Scientist: The starting design is an antibody Fv against the N-terminal domain of an ATP synthase F1 delta/epsilon subunit from the Patescibacteria group.

The target sequence is: MLTCTITSAKETQEYKNIQSVTVPGISGAIQILSGHAEMFNLLNSGKVILEYTNKNKEEKEINNAQCYIANDKVTIIV

The starting heavy (HC) and light (LC) chains are: VH: QVQLVQSGGEVKKPGASVKVSCKASGYTFSPYKISWVRQAPGQGLEWMGWIFALINETNYEQKFQGRVTMTTDTSTGTAYMELRSLTSDDTAVYYCARREFDETTGEKGGYFGVWGQGTTVTVSS VL: DIQLTQSPDSLAVSLGERATINCKSSQSLLQSYFQRNYLAWYQQKPGQPPKLLIYWASTRASGVPDRFSGSGSGTDFTLTISSLQAEDVAVYYCQQSDNGKYTFGGGTKVDIK

The two are predicted to dock like this:
């Protein structure tokens, strides 16, 4: 189970009970699951897709961002 | 050119503190962890901890918990390591080092590709 | 916590001959997600900071001569200098990365015989 945060200069939003996070990586979409190794990626503009453990999905629009993955946490910095 | 340039050597008395700076240049500072590694005279390398400006996190080796504070100034691209309650056992060369990652895949590298020149700290009465 | 044991503590090798340095880890360094062994090798000459030679057990860093090679997986790793040069006199360290923590081996001093 993952936690995802989306942080801007103004605010941080935290999303819990996440089964997967899909991000628009520079080399293509990256799906992040529980147990993902440590990774840093630059993100293109596009959609972050949050799939919850109950199978509901949310989409979040982002412009060029940074993504850090470690310890079942996905940190997106816009 | 990617560089880490450290502050000059210092002589301290037991019980004092030391704060070493590490000025980074030639790259985007925040996505790279900065580790501090020390080397006592005639001894091997000892990892002290890292600071990660991107998410404002630190991780200290247990031996140094409570005695070390690592900080950054992202506006200048500078990392700092402060070691308190110094003893003669803290006499060493202190290095900062940048943890690399694969820029194509984003995978952590698990290694230090860029090192500062070292800062000699001498603790004597 | 992972311990790294280097052997030998020192060795002397004739110019142009092969030098072999071993590093043993107390736990496997193979990370299953990326299938990587997070082990690196460094060279340190007197009065200088360490210099990266090898990462991911066997990948040569940019600018490192071909005579340096790394091998091994899991718990047993080797740095080989295929033809020792005068400038290779140094102390060599292995280093691991696991769960955000780092450990260095004790070092191996390489001298010319």
């Amino acid at each position: 189970m993952l936690t995802c945060t989306i942080t801007s200069a103004k605010e941080t939003q935290e999303y819990k009970n996440i089964q997967s996070v899909t991000v628009p990586g520079i080399s293509g979409a990256i799906q992040i699951l529980s147990g993902h190794a440590e990774m840093f990626n630059l993100l293109n503009s596009g959609k972050v897709i949050l799939e919850y453990t109950n199978k509901n999905k949310e989409e979040k629009e982002i412009n060029n961002a940074q993504c850090y993955i470690a310890n079942d946490k996905v940190t997106i910095i816009v | 050119q990617v560089q880490l340039v450290q502050s000059g050597g210092e002589v301290k008395k037991p019980g004092a503190s030391v704060k070493v700076s590490c000025k980074a240049s030639g790259y985007t500072f925040s996505p790279y962890k900065i580790s501090w590694v020390r080397q006592a005279p005639g001894q091997g390398l000892e990892w002290m901890g890292w600071i990660f400006a991107l998410i404002n996190e630190t991780n200290y080796e247990q031996k140094f918990q409570g005695r070390v504070t690592m900080t950054t100034d992202t506006s200048t691209g500078t990392a700092y390591m402060e070691l308190r309650s110094l003893t003669s056992d803290d006499t060493a060369v202190y290095y900062c080092a940048r943890r690399e990652f694969d820029e194509t895949t984003g995978e952590k590298g698990g290694y230090f590709g860029v090192w500062g020149q070292g800062t000699t700290v001498t603790v004597s009465s | 916590d992972i311990q790294l044991t280097q052997s030998p503590d020192s060795l002397a090798v004739s110019l142009g001959e092969r030098a072999t340095i071993n590093c043993k880890s107390s736990q496997s360094l193979l990370q299953s997600y990326f299938q990587r062994n997070y082990l690196a090798w460094y060279q340190q000459k007197p009065g200088q900071p360490p210099k990266l030679l090898i990462y991911w057990a066997s990948t040569r860093a940019s600018g490192v001569p071909d005579r340096f090679s790394g091998s091994g997986s899991g718990t047993d790793f080797t740095l080989t200098i295929s033809s020792l040069q005068a400038e290779d006199v140094a102390v060599y360290y292995c280093q691991q990365s696991d769960n955000g923590k780092y450990t260095f081996g004790g070092g191996t001093k390489v001298d010319i015989k």

How does it sit?

Colleague: The structures and binding effects here are all computed, not measured. Numbering is sequential along each chain, and residues without HC or LC belong to the target.

HC P31, L54 and F101 gather around F40 on a target strand, whose backbone hydrogen-bonds to that of HC G106. HC F52 and I55 lie against Y68, with HC L54 also reaching I77 and HC I55 reaching T75. E38, in a loop, forms salt bridges with HC K33 and R99 and touches HC K108. HC K33 also hydrogen-bonds to Y68. LC Y33 and F34 cover G35 to A37 and M39.

Scientist: What does HC K108->M do to predicted binding?

Colleague: Improvement, and a large one. In CDR-H3, lysine rests only against E38, while methionine also reaches M39, F40 and Y68. A flexible, uncharged chain probably suits this largely hydrophobic patch. This design becomes the parent, the best so far and the base for further mutations.

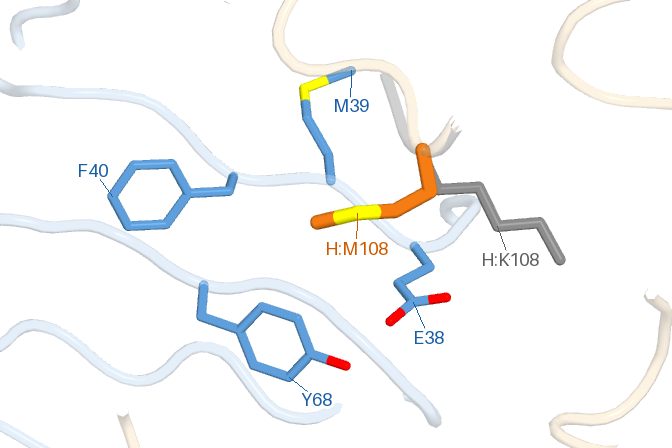
HC K108->M beside target E38, M39, F40 and Y68, with the old side chain gray, the new one orange and target residues blue. The close-ups each come from a single predicted structure, whose polar contacts are dashed; some don't hold up in repeat predictions, and the text doesn't count them.

Scientist: Is HC L54->I with HC M108->I better or worse than the parent?

Colleague: Far worse, by prediction. In CDR-H2, HC I54 keeps F40 but trades Y68 and I77 for Q66. HC I108 loses F40 and Y68. Branching near the backbone may limit their reach across the aromatic rings, though this pair cannot show which mutation costs more.

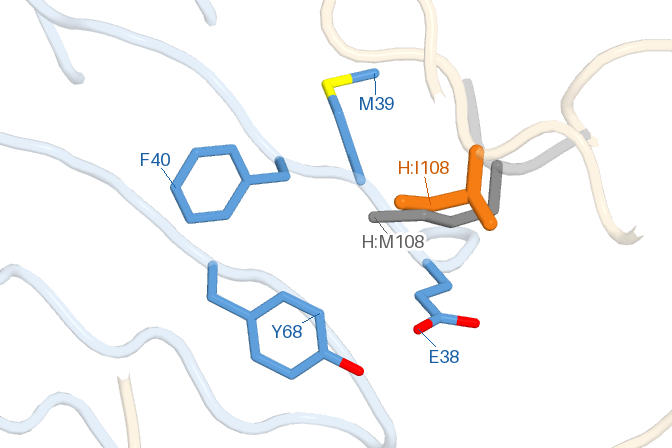
HC M108->I with target E38, M39, F40 and Y68.

Scientist: How would LC N37->Y change engagement with the target?

Colleague: It leaves predicted engagement about the same. Neither side chain at this CDR-L1 position makes a lasting target contact, so the ring has no evident partner. The parent stays.

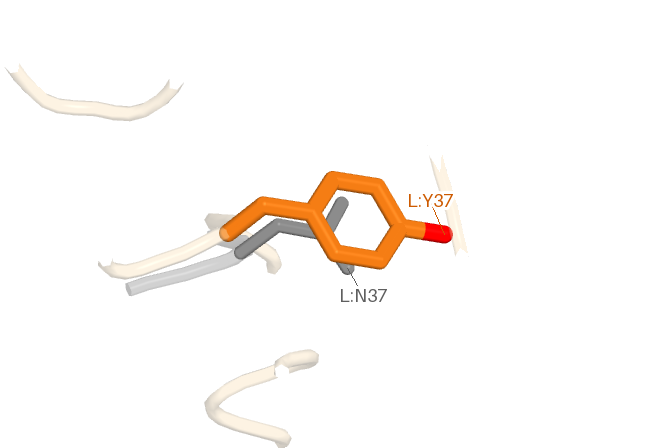
LC N37->Y, with no target residue near enough to draw.

Scientist: Can you sum up the effect of HC R99->D?

Colleague: A predicted decline. This CDR-H3 position gives up its salt bridge to E38, and HC M108 loses F40. Aspartate also brings negative charge toward an acidic target residue, which may be unfavorable.

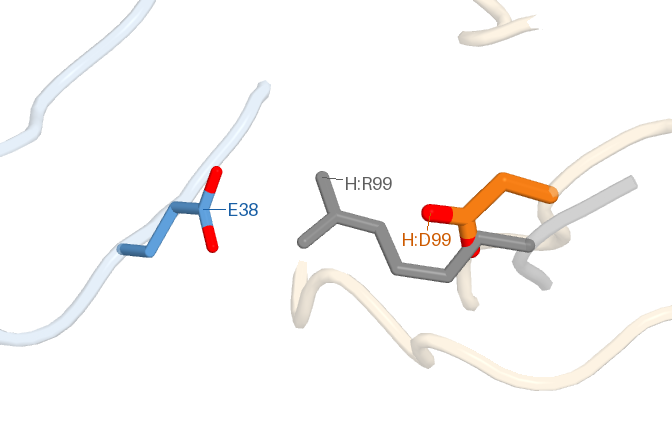
HC R99->D with target E38.

Scientist: Does HC L54->A with HC T105->V bind better or worse than the parent?

Colleague: Much worse in the prediction. Alanine keeps F40 but no longer reaches Y68 or I77, and HC M108 also loses Y68. In CDR-H3, HC V105 preserves threonine's backbone hydrogen bond to N41. New contacts from HC K33 to Y68, HC F52 to F40 and HC I55 to I77 do not make up the difference. I suspect the thinner hydrophobic packing, but neither mutation is isolated.

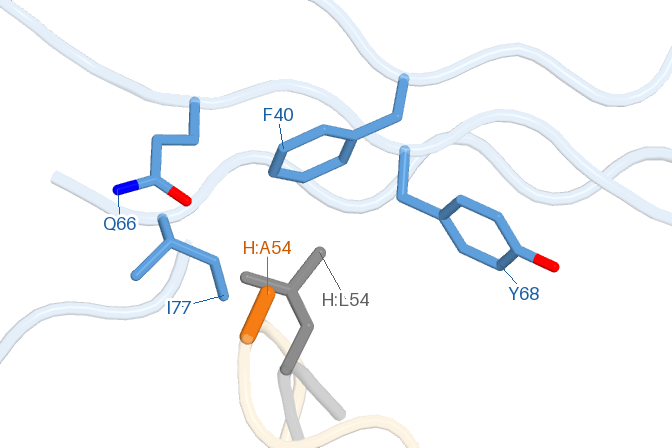
HC L54->A with target F40, Q66, Y68 and I77.

Scientist: What would HC R99->S do to engagement?

Colleague: Predicted engagement is essentially unchanged, so the parent stays. Serine loses the E38 salt bridge, and HC M108 slips off F40 and Y68. The contacts don't explain why that is tolerated. Still, losing the bridge seems insufficient to account for aspartate's decline.

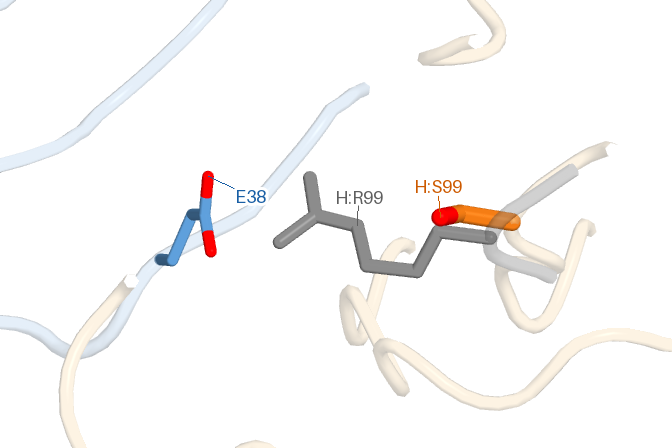
HC R99->S with target E38.

Scientist: What is the short verdict on HC F52->Y with LC S97->G?

Colleague: A predicted improvement. In CDR-H2, tyrosine lies against Y68 just as phenylalanine does. In CDR-L3, neither serine nor glycine holds a target contact. The added hydroxyl or a more flexible loop might help, but the contacts don't reveal the cause. Both mutations join HC M108 in the new parent.

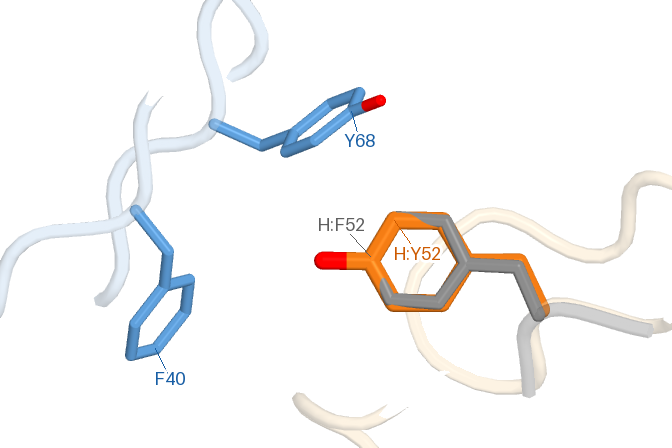
HC F52->Y with target F40 and Y68.

Scientist: Is HC Y52->R better or worse than that parent?

Colleague: It is predicted to be far worse. Arginine still rests against Y68, so a missing contact is not the explanation. A long, positively charged side chain may be costly to bury beside the target's aromatic patch.

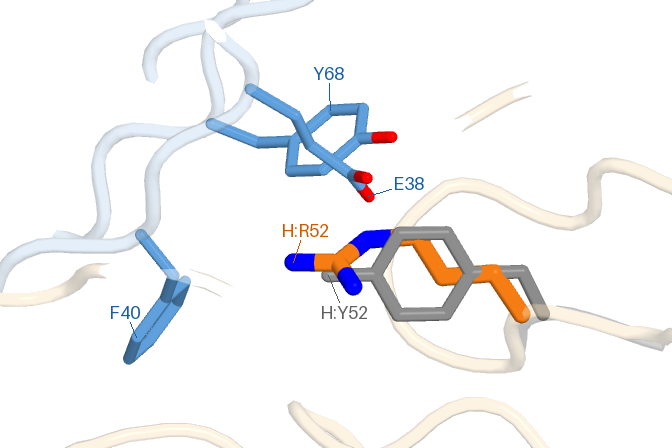
HC Y52->R with target E38, F40 and Y68.

Scientist: How would HC K33->R with HC R99->Y change engagement?

Colleague: It sharply weakens predicted engagement. In CDR-H1, HC R33 keeps the E38 salt bridge and adds a hydrogen bond to Y68, while HC L54 picks up Q66. HC Y99 loses arginine's bridge and finds no stable contact. Two bulky replacements may fit poorly around E38.

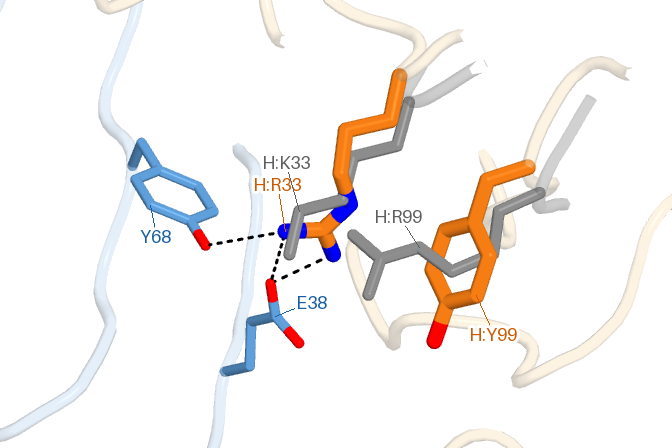
HC K33->R and HC R99->Y with target E38 and Y68.

Scientist: Briefly, what is the effect of LC F34->W with LC N99->L?

Colleague: Next to none, as modelled. In CDR-L1, tryptophan covers the same A37 and M39 as phenylalanine. In CDR-L3, leucine stays against E38 but cannot make asparagine's hydrogen bond to N71. That bond looks dispensable, unless the two mutations offset each other. The parent stays.

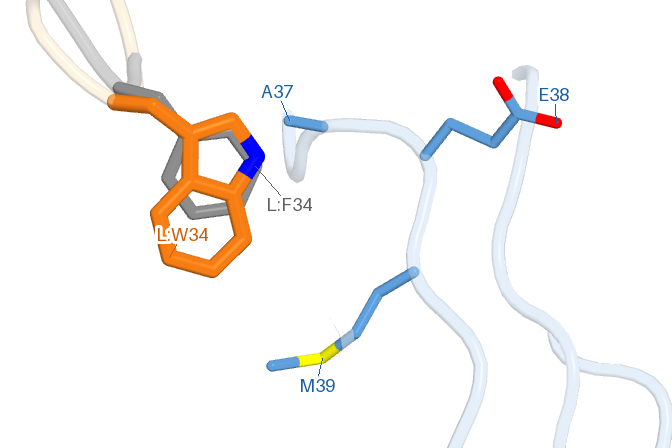
LC F34->W with target A37, E38 and M39.

Scientist: Does HC Y52->N come out above or below the parent?

Colleague: Neither; predicted binding is about equivalent, and tyrosine stays. Asparagine only grazes Y68, so a ring here appears optional. Taken with arginine, this suggests that the position tolerates a small neutral side chain more readily than a long charged one.

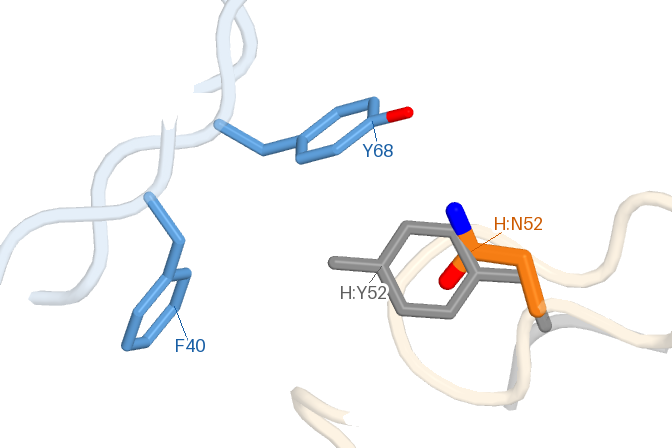
HC Y52->N with target F40 and Y68.

Scientist: How would LC F34->L with LC N99->I affect engagement?

Colleague: It leaves modelled engagement much as it is. LC L34 keeps A37 but loses M39. LC I99 keeps E38 and exchanges the N71 hydrogen bond for packing against A70, while LC Y33 gains G35. This part of the interface seems accommodating, but nothing here displaces the parent.

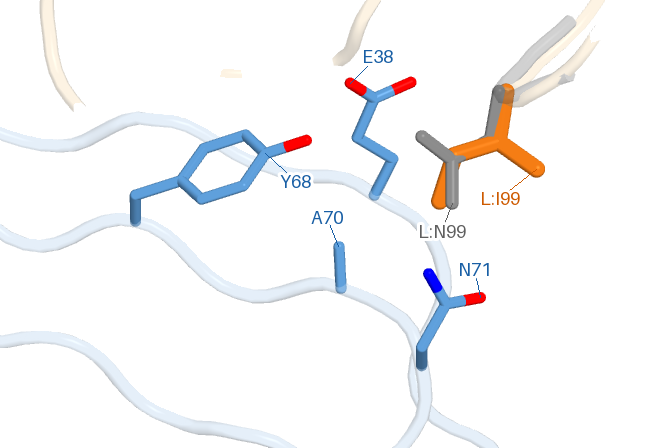
LC N99->I with target E38, Y68, A70 and N71.

Scientist: What is the predicted consequence of HC F101->A?

Colleague: Decline. Phenylalanine in CDR-H3 lies against F40, and alanine's methyl group cannot maintain that contact. Since this is the only mutation, it points to the value of covering F40 with a sizeable nonpolar side chain.

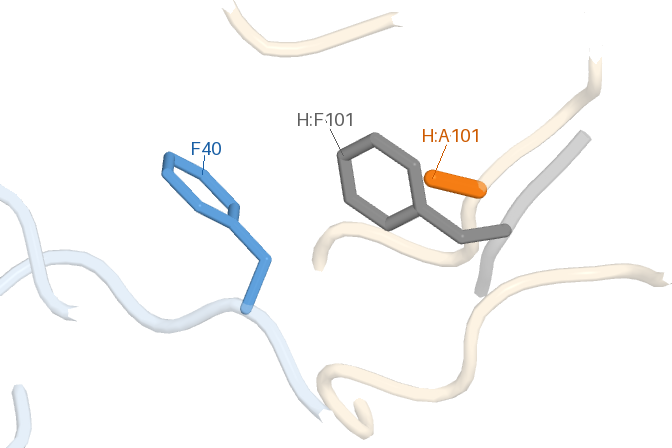
HC F101->A with target F40.

Scientist: Is HC Y52->I with HC M108->R better or worse than the parent?

Colleague: Far worse, by prediction, and the complex has no reliable modelled arrangement, so I can't describe new contacts. The parent has HC Y52 on Y68 and HC M108 across E38, M39, F40 and Y68. Restoring a positive charge at HC 108 may hurt, consistent with methionine outperforming lysine, but the isoleucine could contribute too.

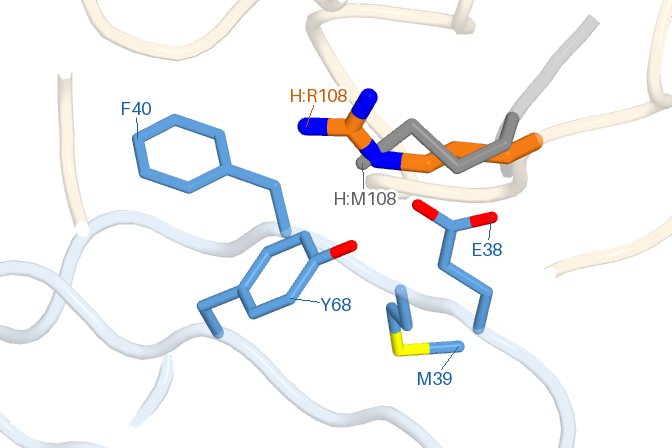
HC M108->R with target E38, M39, F40 and Y68.

Scientist: What would HC R99->Y alone do to engagement?

Colleague: It weakens predicted engagement. Tyrosine merely brushes E38 where arginine forms a salt bridge. HC M108 loses F40, while HC L54 gains Q66. Because serine is tolerated in the earlier parent, awkward bulk seems a likelier cause than lost charge alone. The drop is smaller than with HC K33->R included, suggesting that mutation adds its own cost.

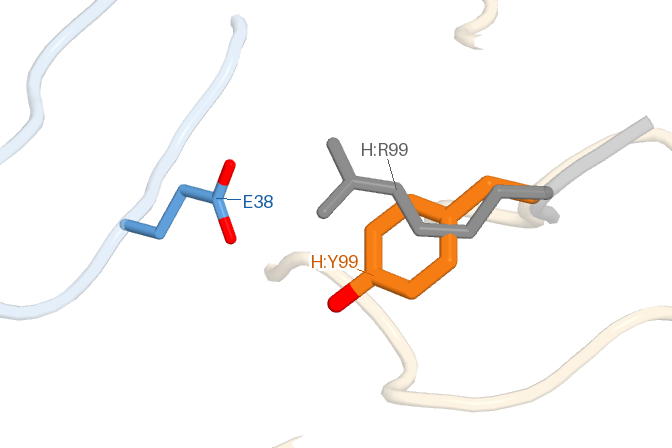
HC R99->Y with target E38.

Scientist: Can you sum up HC G106->Y with LC Y33->F?

Colleague: A large predicted decline. In CDR-H3, HC Y106 retains the backbone hydrogen bond to F40 and adds packing against F40, N41 and L42. Yet HC L54 and M108 both lose Y68, with HC L54 gaining Q66. In CDR-L1, LC F33 stays on H36 and A37 but lacks the hydroxyl and loses the H36 hydrogen bond. Either the new ring's bulk or the missing bond could be responsible.

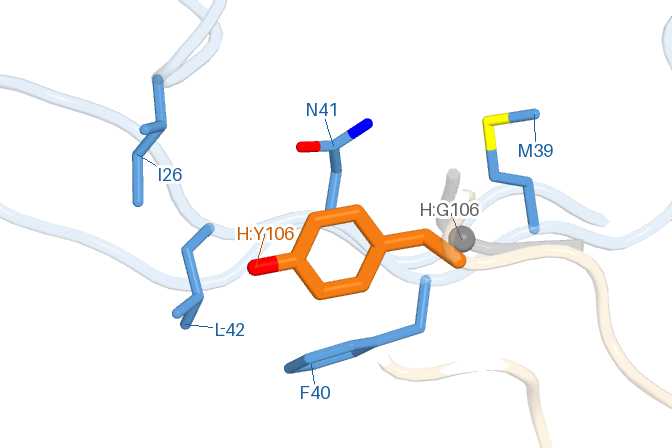
HC G106->Y with target I26, M39, F40, N41 and L42.

Scientist: Is HC Y52->L with HC L54->I better or worse than the parent?

Colleague: They are predicted to be about equal, so the parent stays. HC L52 remains against Y68, and HC I54 keeps F40, Y68 and I77 while adding Q66. Isoleucine can evidently fit here. That casts suspicion on HC M108->I in the earlier pair, although the surrounding residues differ.

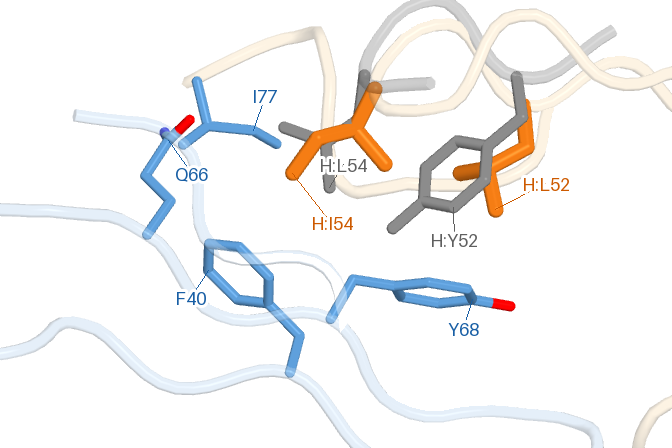
HC L54->I and HC Y52->L with target F40, Q66, Y68 and I77.

Scientist: How would HC F101->M with LC F34->L change engagement?

Colleague: Predicted engagement hardly moves, and the parent stays. Methionine keeps the F40 contact that alanine loses, suggesting that nonpolar reach matters more than aromaticity. LC L34 again holds A37 without M39, and LC Y33 gains G35.

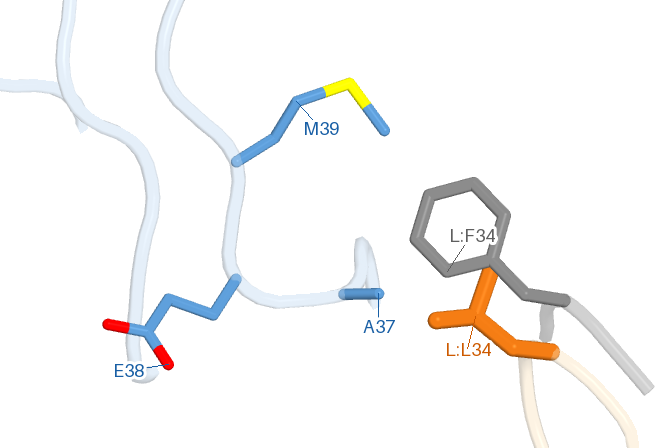
LC F34->L with target A37, E38 and M39.

Scientist: Which design is best overall?

Colleague: The one carrying HC K108->M, HC F52->Y and LC S97->G. It is predicted to bind far better than the start, with a confidently modelled interface.

Its sequences are: VH: QVQLVQSGGEVKKPGASVKVSCKASGYTFSPYKISWVRQAPGQGLEWMGWIYALINETNYEQKFQGRVTMTTDTSTGTAYMELRSLTSDDTAVYYCARREFDETTGEMGGYFGVWGQGTTVTVSS VL: DIQLTQSPDSLAVSLGERATINCKSSQSLLQSYFQRNYLAWYQQKPGQPPKLLIYWASTRASGVPDRFSGSGSGTDFTLTISSLQAEDVAVYYCQQGDNGKYTFGGGTKVDIK

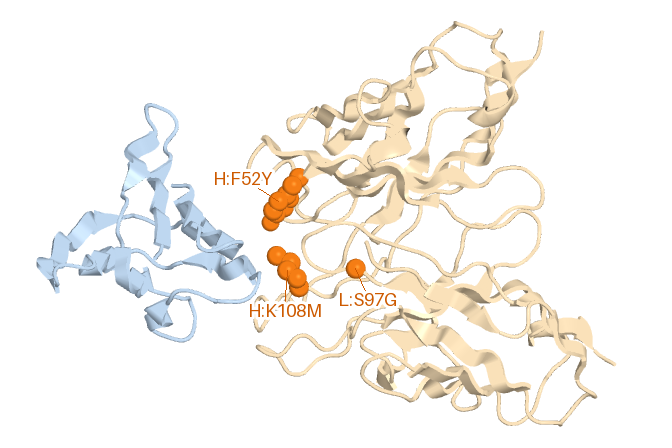
The whole final complex, with the target pale blue, the binder pale orange and side chains that differ from the start as orange spheres.

Scientist: So what does this target want from a binder?

Colleague: The predictions favor hydrophobic cover over F40 and Y68. That means flexible methionine at HC 108, a sizeable nonpolar residue at HC 101, and leucine, or in some settings isoleucine, at HC 54 reaching I77. HC 52 accepts several neutral side chains; its tyrosine is favored together with LC G97.

Around E38, they favor keeping lysine at HC 33 and arginine at HC 99, although serine is tolerated at the latter. HC G106 and LC Y33, which hydrogen-bond to F40 and H36, are safest retained, since changing them together is costly. LC 34 and LC 99 are more permissive.

They disfavor positive charge at HC 52 and probably HC 108, aspartate or tyrosine at HC 99, and shortening the side chains that cover F40. Extra contacts alone do not ensure better predicted binding, especially when packing on Y68 is lost in exchange.